# Substitutions in a minibinder against an NmrA-like protein

The target is an NmrA-like domain-containing protein from Dothideomycetes.

Target sequence: MILFDVFRNFITSERSSTSLSFVNHSFLYMPALESISFAAFIVSMFHLPTRRPSPPSTMPIKTALVLRATGVQGTGVTRHLLEAGWKVHGLVAIADDARATKLKALGATLFQGSLADTSVVETAIQGCSALFLNQMPSFTDDSEIGEASSVLAIAKAAGVKHIVHSTQLTLNDPDVAVKFKDSIVAPAILEKGKVEQLVRDSGIPWTIIRPGYFMSNLIAPLVDFMFPELRQGIYRTSMPPGTALPLVDPDDIGAFAVAAFDDPQRFGGKVVSVAGEKLSIENIVAEISRKGRKEVKIAHRTKEEMEKESLNPLVAGQLLSVDLHEWVDLDEVRSWGLPLTPFNEFLDKHKDAIAV

Starting binder sequence: DFEDLDFSAEDLKKIIPVLNFIFAMYEDDSDATKSDIEKVLAFFKKHLPNSDKVVGLVRKLFEKGLTFEEVKEILRKILEKK

Here is the predicted structure of the unmutated complex.
């Protein structure tokens, strides 16, 4: 019954989207600025009378490849990088949709493909000194590990000097894989941990960011999938009463990523937890209710209801968040001196996306 | 084509969590590729009993290059017939 109401709201929701079948390896270009080094090589081989200026050997290369650039993290990383004076290459599934158009308008250069398209990755990473690594979980095979292994090899060969790898705060719990070994989400946890180790072992300087619970899960469009009854005034959750969530605005991940790329001495070899605020689910719902001007009731799933939903990763995954607040110290996070957006300010910023 | 498919109410109950997951992935990471959709389909094929018909439908919807909105409209029409 409730799923049909959610599905009806989902189907009637207006979304602008371009075809998912549009993936093309022919989208090539356009190399950055190795022409100085090439020109210097040519002059030296042929003893030409024309001299090229010396390459600017002391000027750092500030070009970053952002994987999944149109995602909630990738958009923020791209914007923060461009604002900090970086050039941005973005790997995107669809280069001509509305989200990609916004990134191009900000000044990003886009390459269409997936992490599996090694020729596209090789093209996109040329001239980059930095890589933002973010991956879609693979629940049924080791494709996340294989993709990461391939991308890290390509990045090393291209001379990337710093990787910022975004995973998840759940990995701060040393027992998380054991606690969730029988959960449908267990493979995703294990893959994330294995990819972190591949990054550590890559021979490329790295920073790992472990973000908390995304505030974007609590607003449209994601809230319509995560909490589909919210528009009806019901926050249905598998989390027990009083559960505190370490919330993060995904845009703040971008600020941390840029800080790491700009200061590899400070951030190199660091695992950085990112959360801006711990709020109980009661306080979260109260803020949504206040900003959206609608009463919202919390409905806690019974054990039987959770078991019936055990094959739905959007529901089963909620249990990963129950103890998550124990694994981050907000004073430690604040000590980095970077922006951390409170939830009430996030809701003000996204007022039109409050779904009550 | 899709309007003529003979789906039971039980088949439709299996479609909802698959589609919710695909669309949440798309909205969360917007960079969902054809490869990412196949990963989700493999997941539901492994875990949902007798899911081949549902997986086949979802694959065909996205293989035809339909937009997210077009997929939603097709499914709305199927649900109205039931």
């Amino acid at each position: 019954m409730i799923l049909f109401d959610v599905f009806r709201n989902f189907i009637t929701s207006e979304r602008s989207s371009t075809s998912l079948s549009f993936v093309n390896h022919s989208f090539l270009y356009m190399p950055a600025l190795e022409s100085i080094s090439f020109a210097a090589f040519i002059v030296s081989m042929f003893h030409l009378p024309t001299r090229r200026p010396s390459p600017p050997s002391t000027m750092p290369i500030k070009t970053a490849l952002v994987l999944r650039a149109t995602g909630v993290q990738g958009t923020g990383v791209t914007r923060h990088l461009l604002e900090a004076g970086w050039k941005v290459h973005g790997l995107v599934a669809i280069a001509d949709d509305a989200r990609a158009t916004k990134l191009k308008a900000l000044g990003a250069t886009l390459f269409q493909g997936s992490l599996a398209d090694t020729s596209v990755v090789e093209t996109a990473i040329q001239g980059c000194s930095a890589l933002f690594l973010n991956q879609m979980p693979s629940f049924t095979d080791d494709s996340e590990i294989g993709e990461a292994s391939s991308v890290l090899a390509i990045a090393k060969a291209a001379g990337v000097k710093h990787i910022v790898h975004s995973t998840q705060l759940t990995l701060n719990d040393p027992d998380v894989a054991v606690k969730f070994k029988d959960s449908i989400v267990a493979p995703a946890i294990l893959e994330k941990g294995k990819v972190e180790q591949l990054v550590r072992d890559s021979g490329i300087p790295w920073t790992i960011i472990r973000p908390g619970y995304f505030m974007s899960n609590l607003i449209a469009p994601l809230v319509d999938f995560m909490f589909p009854e919210l528009r009806q005034g019901i926050y249905r959750t598998s989390m027990p009463p009083g559960t505190a969530l370490p919330l993060v605005d995904p845009d703040d991940i971008g600020a941390f990523a840029v800080a790491a790329f700009d200061d590899p001495q400070r951030f190199g070899g660091k695992v950085v937890s990112v959360a801006g605020e711990k709020l109980s689910i009661e306080n979260i719902v109260a803020e949504i209710s206040r900003k959206g001007r609608k009463e919202v009731k919390i409905a806690h799933r019974t054990k039987e209801e959770m078991e019936k939903e055990s094959l739905n990763p959007l529901v089963a995954g909620q249990l990963l968040s129950v103890d998550l607040h124990e694994w981050v110290d907000l004073d430690e996070v604040r000590s980095w001196g970077l922006p951390l957006t409170p939830f009430n300010e996030f809701l003000d910023k996204h007022k039109d996306a409050i779904a009550v | 084509d899709f309007e003529d498919l003979d789906f039971s109410a039980e088949d439709l109950k299996k479609i909802i969590p698959v589609l919710n997951f695909i669309f949440a992935m798309y909205e969360d990471d917007s960079d969902a590729t054809k490869s990412d959709i196949e990963k989700v389909l493999a997941f539901f094929k492994k875990h949902l009993p007798n899911s081949d018909k549902v997986v086949g439908l979802v694959r065909k919807l996205f293989e035809k290059g339909l937009t997210f909105e077009e997929v939603k409209e097709i499914l709305r029409k199927i649900l109205e017939k039931k």

All structures and outcomes here come from computation, and no affinity has been measured.

## Methionine 25 to glutamine

Introducing glutamine in place of methionine 25 is predicted to lower binding. In the starting design, the first reference, binder Met25 rests against target Met136, while the mutant cannot be placed reliably on the target. A polar amide is probably a poor replacement for the greasy thioether.

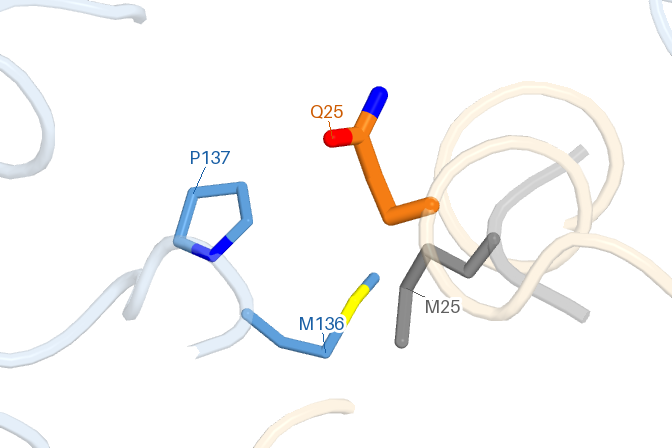
Methionine 25 to glutamine near target Met136 and Pro137, with the old side chain gray, the new one orange and target residues blue. Dashes in these pictures mark polar contacts in a single prediction; the description keeps to bonds found in a majority of the models.

## Aspartate 31 to tryptophan, phenylalanine 43 to tryptophan, leucine 66 to glutamine

This mutant is modelled to perform worse than the reference. Binder Asp31 hydrogen-bonds to target Arg68 and Ala93, Phe43 lies against target Phe139, Ile184 and Pro313, and Leu66 has no consistent partner. Either bulky indole could crowd its site, but the mutant's placement is too uncertain to tell.

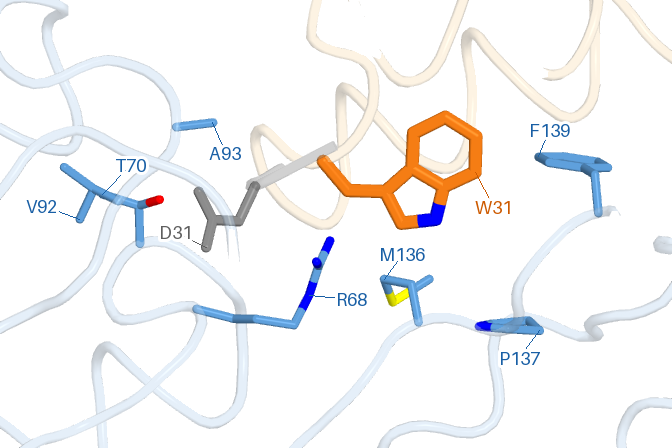
Aspartate 31 to tryptophan, with target Arg68, Val92 and Ala93.

## Phenylalanine 44 to histidine, leucine 48 to lysine, phenylalanine 68 to glutamine

This variant is predicted to lose affinity. Binder Phe44 only grazes target Leu311 and Pro313, and the other two residues make no lasting contact, so the interface explains little. The mutant finds no dependable binding position, perhaps because making three hydrophobic residues polar unsettles the binder's own fold.

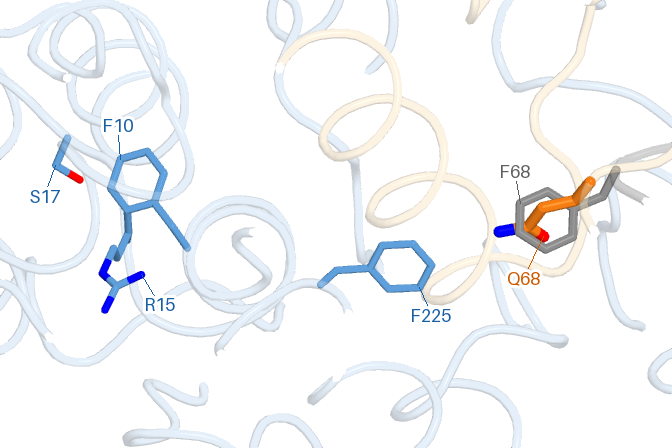
Phenylalanine 68 to glutamine, with target Phe10, Arg15 and Phe225.

## Aspartate 36 to asparagine, lysine 39 to phenylalanine, glutamate 63 to alanine

Introducing these substitutions is expected to lower binding sharply. In the reference, binder Asp36 forms a salt bridge with target Arg68 and Lys39 with target Glu147, while Glu63 has no regular partner. The mutant's geometry is unresolved. Loss of charge pairing is a plausible cause, though no single substitution can be blamed.

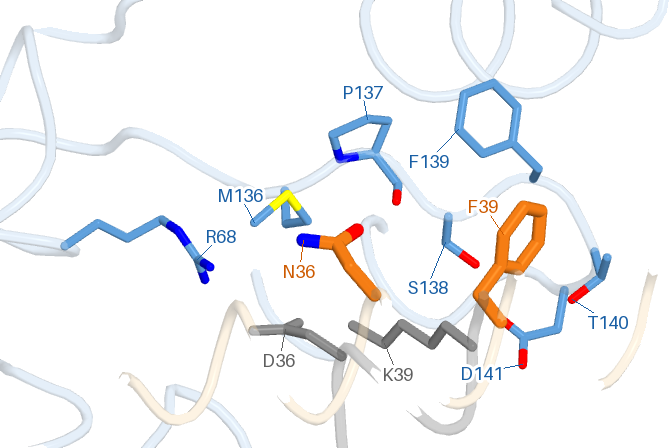
Lysine 39 to phenylalanine and aspartate 36 to asparagine, laid onto the earlier pose near target Arg68, Met136 and Phe139.

## Phenylalanine 21 to isoleucine, glutamate 27 to alanine, phenylalanine 68 to threonine

Against the target, this form is predicted to fare worse than the reference. Binder Phe21 meets target Phe139, Pro313 and Leu314, and Glu27 pairs with target Arg99. Isoleucine lacks the broad aromatic face and alanine the charge, and either loss might explain why the mutant has no clear placement. Binder Phe68 has no stable target contact to lose.

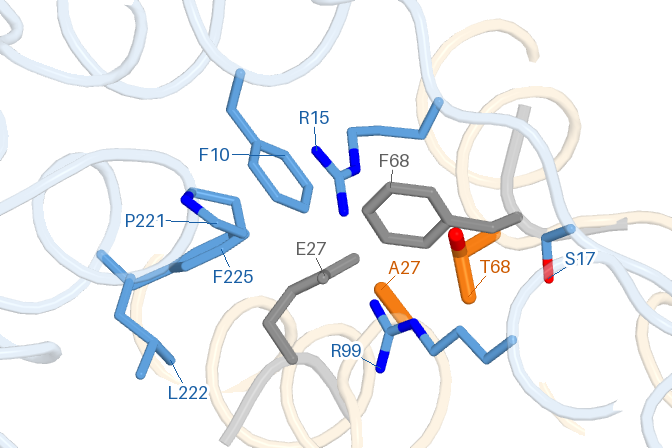
Glutamate 27 to alanine and phenylalanine 68 to threonine, laid onto the earlier pose near target Phe10, Arg99 and Phe225.

## Serine 30 to glycine

The glycine variant gains predicted affinity and becomes the reference. Binder Ser30, in the loop after the first helix, hydrogen-bonds to target Thr70 and Arg99, whereas glycine merely brushes this surface.

The binder resettles, bringing its Tyr26 against target Arg99, Lys39 against target Met136 and Phe44 against target Pro313. Its Asp29 gives up a salt bridge, and its Asp31 a hydrogen bond, to target Arg68. A smaller, more flexible residue may permit a fit worth more than the lost polar bonds.

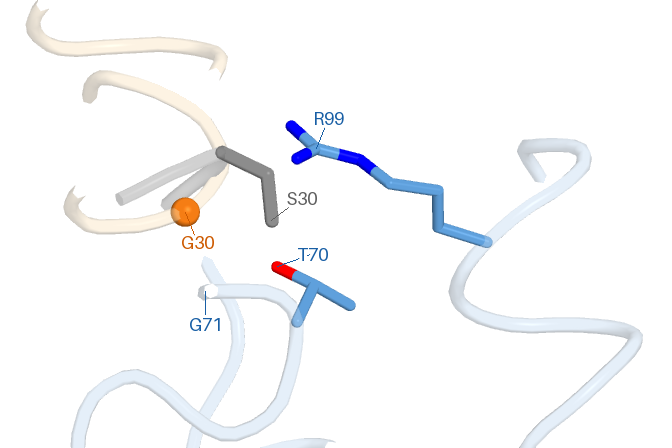
Serine 30 to glycine, with target Thr70, Gly71 and Arg99.

## Glutamate 27 to aspartate, glycine 30 to serine, glutamate 69 to alanine

Introducing this set greatly lowers predicted binding. Binder Glu27 lies along target Pro221 and Leu222, and Glu69 now has no consistent contact. The mutant cannot be positioned with confidence. Restoring serine presumably undoes the previous gain, and the shorter aspartate may reach the target less well, but the effects cannot be separated.

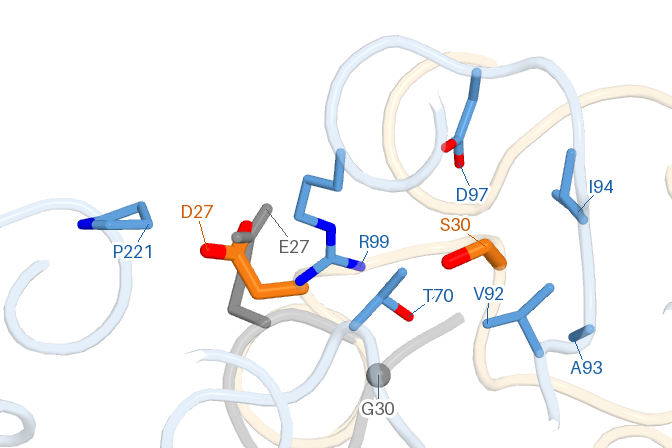
Glutamate 27 to aspartate and glycine 30 to serine, laid onto the earlier pose near target Thr70, Arg99 and Pro221.

## Phenylalanine 23 to tyrosine

The tyrosine form is computed to perform worse than the reference. Either ring at binder position 23 rests on target Phe225, so the local contact does not explain the result. The binder moves, however, parting its Tyr26 from target Arg99 and its Lys39 from target Met136.

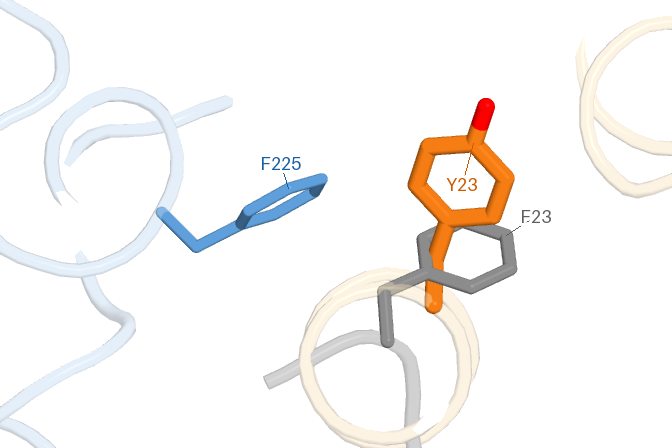
Phenylalanine 23 to tyrosine, with target Phe225.

## Proline 17 to asparagine, phenylalanine 23 to tyrosine, histidine 47 to valine

This variant is predicted to gain affinity, and all three substitutions enter the reference. Binder Asn17 sits against target Asn312, which proline only skimmed. Tyr23 keeps the contact with target Phe225, and Val47 that with target Ile184. As the binder adjusts, its Phe68 reaches target Phe225 and its Tyr26 stops leaning on target Arg99.

Removing proline may regularize the first helix, and valine is a natural neighbour for isoleucine. Since tyrosine alone was unfavorable, the benefit probably comes from the other substitutions or from the combination.

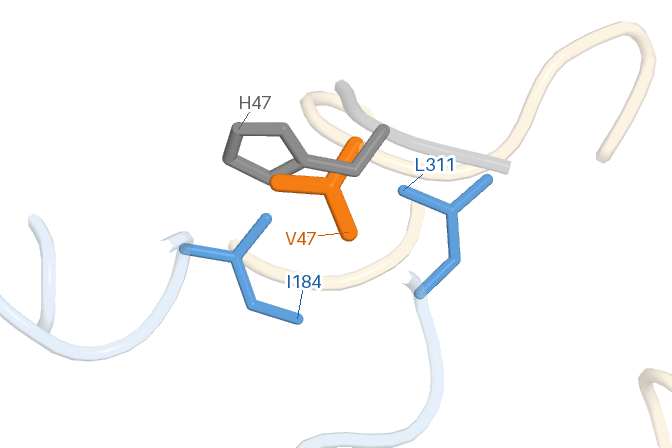
Histidine 47 to valine, with target Ile184 and Leu311.

## Methionine 25 to glutamine in the updated reference

Introducing glutamine here is predicted to weaken binding severely. Binder Met25 touches target Met136, but Gln25 finds no lasting partner. The binder slides, gaining contacts with target Leu314 and Val185 while its Ala24 leaves target Phe225 and Leu314 and its Tyr26 loses a backbone hydrogen bond to target Arg99. Both backgrounds suggest that the nonpolar methionine helps seat the first helix.

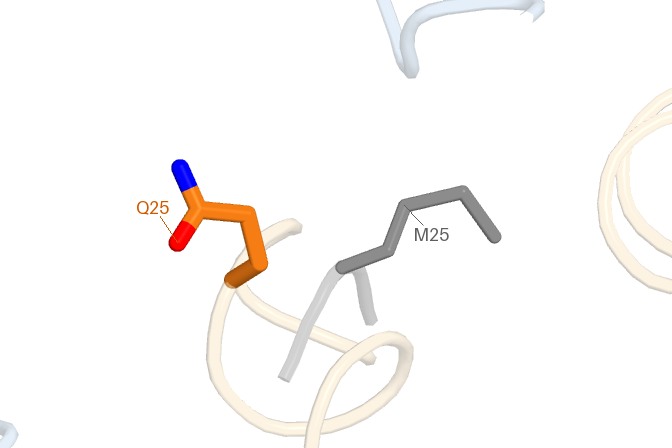
Methionine 25 to glutamine, with the old binder laid onto the new pose and no target residue close enough to draw.

## Glutamate 27 to glycine

The glycine form performs far worse than the reference in the prediction. In this background, binder Glu27 pairs with target Arg99 and lies along Pro221 and Leu222. Glycine offers only a backbone hydrogen bond to the arginine. The binder shifts, its Tyr26 meeting target Met136 and its Phe68 leaving target Phe225. The site appears to need both length and charge, consistent with the earlier mutants containing alanine or aspartate, and glycine may also loosen the helix.

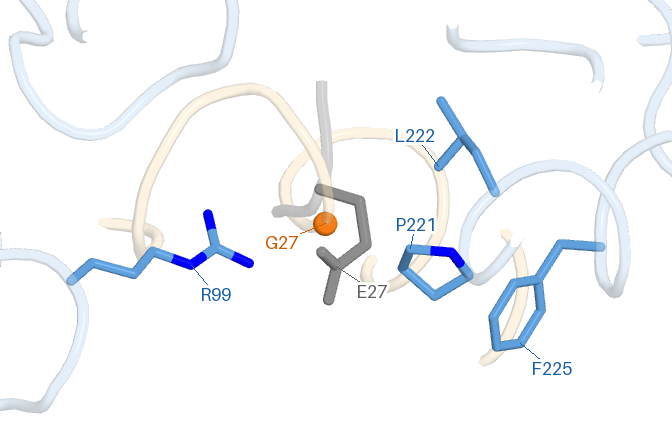
Glutamate 27 to glycine, with target Arg99, Pro221, Leu222 and Phe225.

## Asparagine 50 to lysine

The lysine variant is expected to keep about the same affinity, and the reference retains asparagine. Neither residue at this binder loop position engages the target, which probably explains the tolerance. New contacts from the first helix to target Val6 and Phe10 bring no clear benefit.

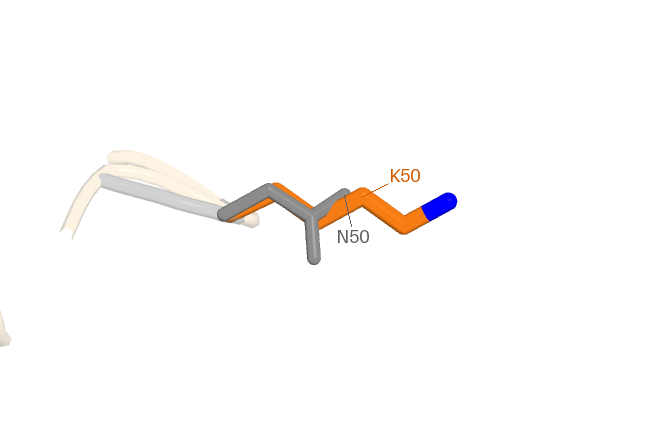
Asparagine 50 to lysine, with no target residue close enough to draw.

## Phenylalanine 21 to histidine, aspartate 28 to glutamate, phenylalanine 43 to histidine

Introducing these substitutions causes a large predicted drop in binding. Binder Phe21 and Phe43 share the hydrophobic patch around target Phe139 and Pro313, while Asp28 touches target Leu222 and bonds backbone to backbone with target Val72. No reliable arrangement emerges for the mutant. Polar imidazoles may suit the patch poorly, or the longer glutamate may not fit.

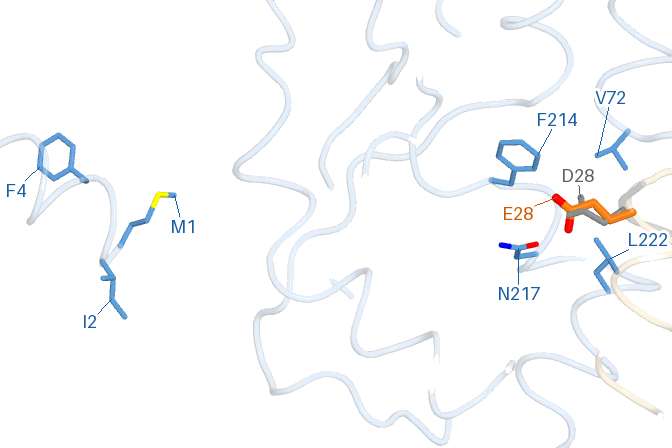
Aspartate 28 to glutamate, with target Val72, Phe214 and Leu222.

## Aspartate 31 to phenylalanine

The phenylalanine form is modelled to bind less well than the reference. Binder Asp31 now touches target Ile94 and forms a salt bridge with target Arg99, despite the like charge of nearby target Asp97. Phenylalanine keeps only the isoleucine contact. The salt bridge seems to be worth more than relief from repulsion, although ring bulk could also matter, as with tryptophan earlier.

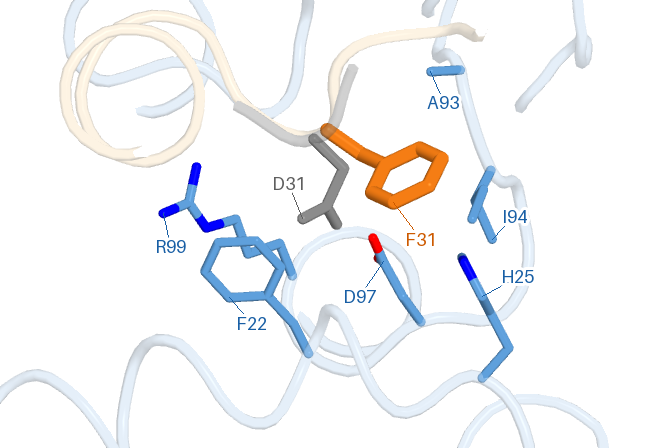
Aspartate 31 to phenylalanine, with target Ile94, Asp97 and Arg99.

## Phenylalanine 44 to isoleucine

The isoleucine variant is predicted to lose much affinity. Binder Phe44 reaches target Pro313, but isoleucine holds no target contact. The first helix is displaced: binder Phe21 and Met25 meet target Phe7, while Ala24 leaves target Leu314 and both Tyr26 and Glu27 lose their bonds to target Arg99. Given the histidine-containing mutant too, a large nonpolar ring may be needed to support the binding geometry.

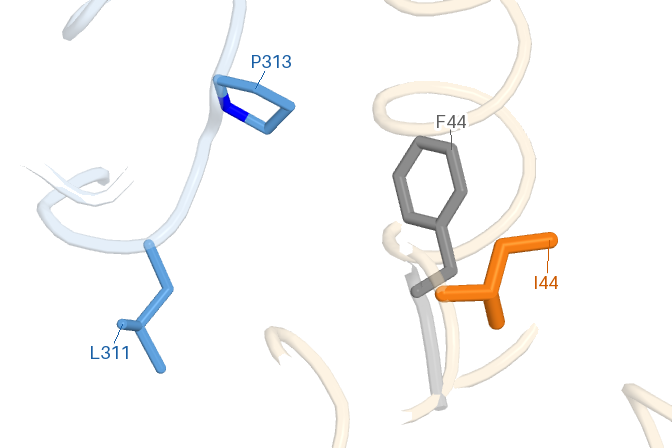
Phenylalanine 44 to isoleucine, with target Leu311 and Pro313.

## Tyrosine 26 to alanine

Introducing alanine is predicted to raise binding, and this mutant becomes the reference. Binder Tyr26 holds target Arg99 only through a backbone hydrogen bond, which alanine preserves. Binder Ile16, Leu19 and Asn20 also gain contact with target Phe10, though similar gains did not help the Lys50 mutant. Shedding an idle ring for a residue that favors helices may let this segment settle more comfortably.

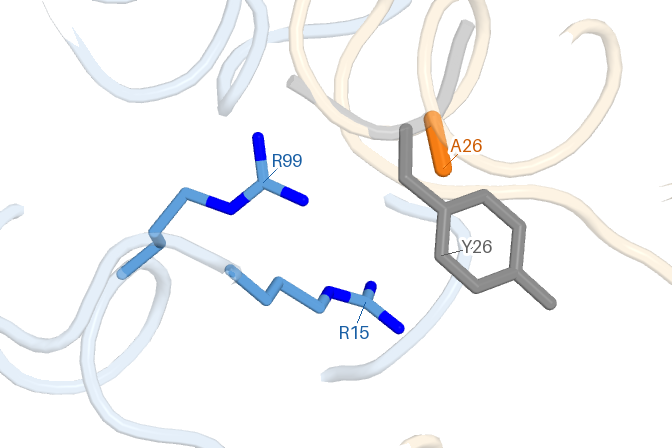
Tyrosine 26 to alanine, with target Arg15 and Arg99.

## The resulting design

The best design carries proline 17 to asparagine, phenylalanine 23 to tyrosine, tyrosine 26 to alanine, serine 30 to glycine and histidine 47 to valine. It is predicted to bind far better than the starting design, with a confidently modelled interface.

Final binder sequence: DFEDLDFSAEDLKKIINVLNFIYAMAEDDGDATKSDIEKVLAFFKKVLPNSDKVVGLVRKLFEKGLTFEEVKEILRKILEKK

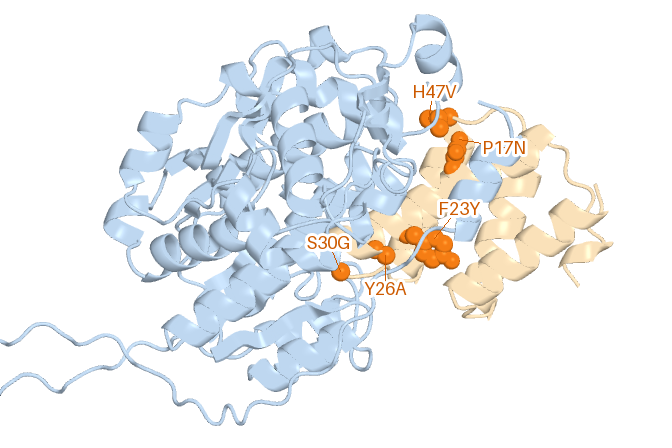
The final complex, with the target pale blue, the binder pale orange and side chains that differ from the start as orange spheres.

## What the predictions favor

The predictions favor a methionine at binder position 25 against target Met136, and phenylalanines at 21, 43 and 44 over the patch formed by target Phe139, Ile184, Pro313 and Leu314. Positions 21 and 43 were changed only in combinations, so their evidence is weaker. In the final model, binder Ile16, Leu19, Tyr23, Phe68, Leu75 and Leu79 cover another hydrophobic surface around target Phe7, Phe10 and Phe225.

The target's arginines call for acids: binder Glu27 and Asp31 face target Arg15 and Arg99. Binder Asp36 with target Arg68 and binder Lys39 with target Glu147 also appear worth keeping, though neither was tested alone. Small residues are preferred nearby, with alanine at binder position 26 and glycine at 30, while Asn17, Tyr23 and Val47 are supported only as a set.

The changes to avoid are polar replacements on the hydrophobic patches, loss of the ring at binder position 44, shortening or neutralizing Glu27, and aromatic bulk in place of Asp31.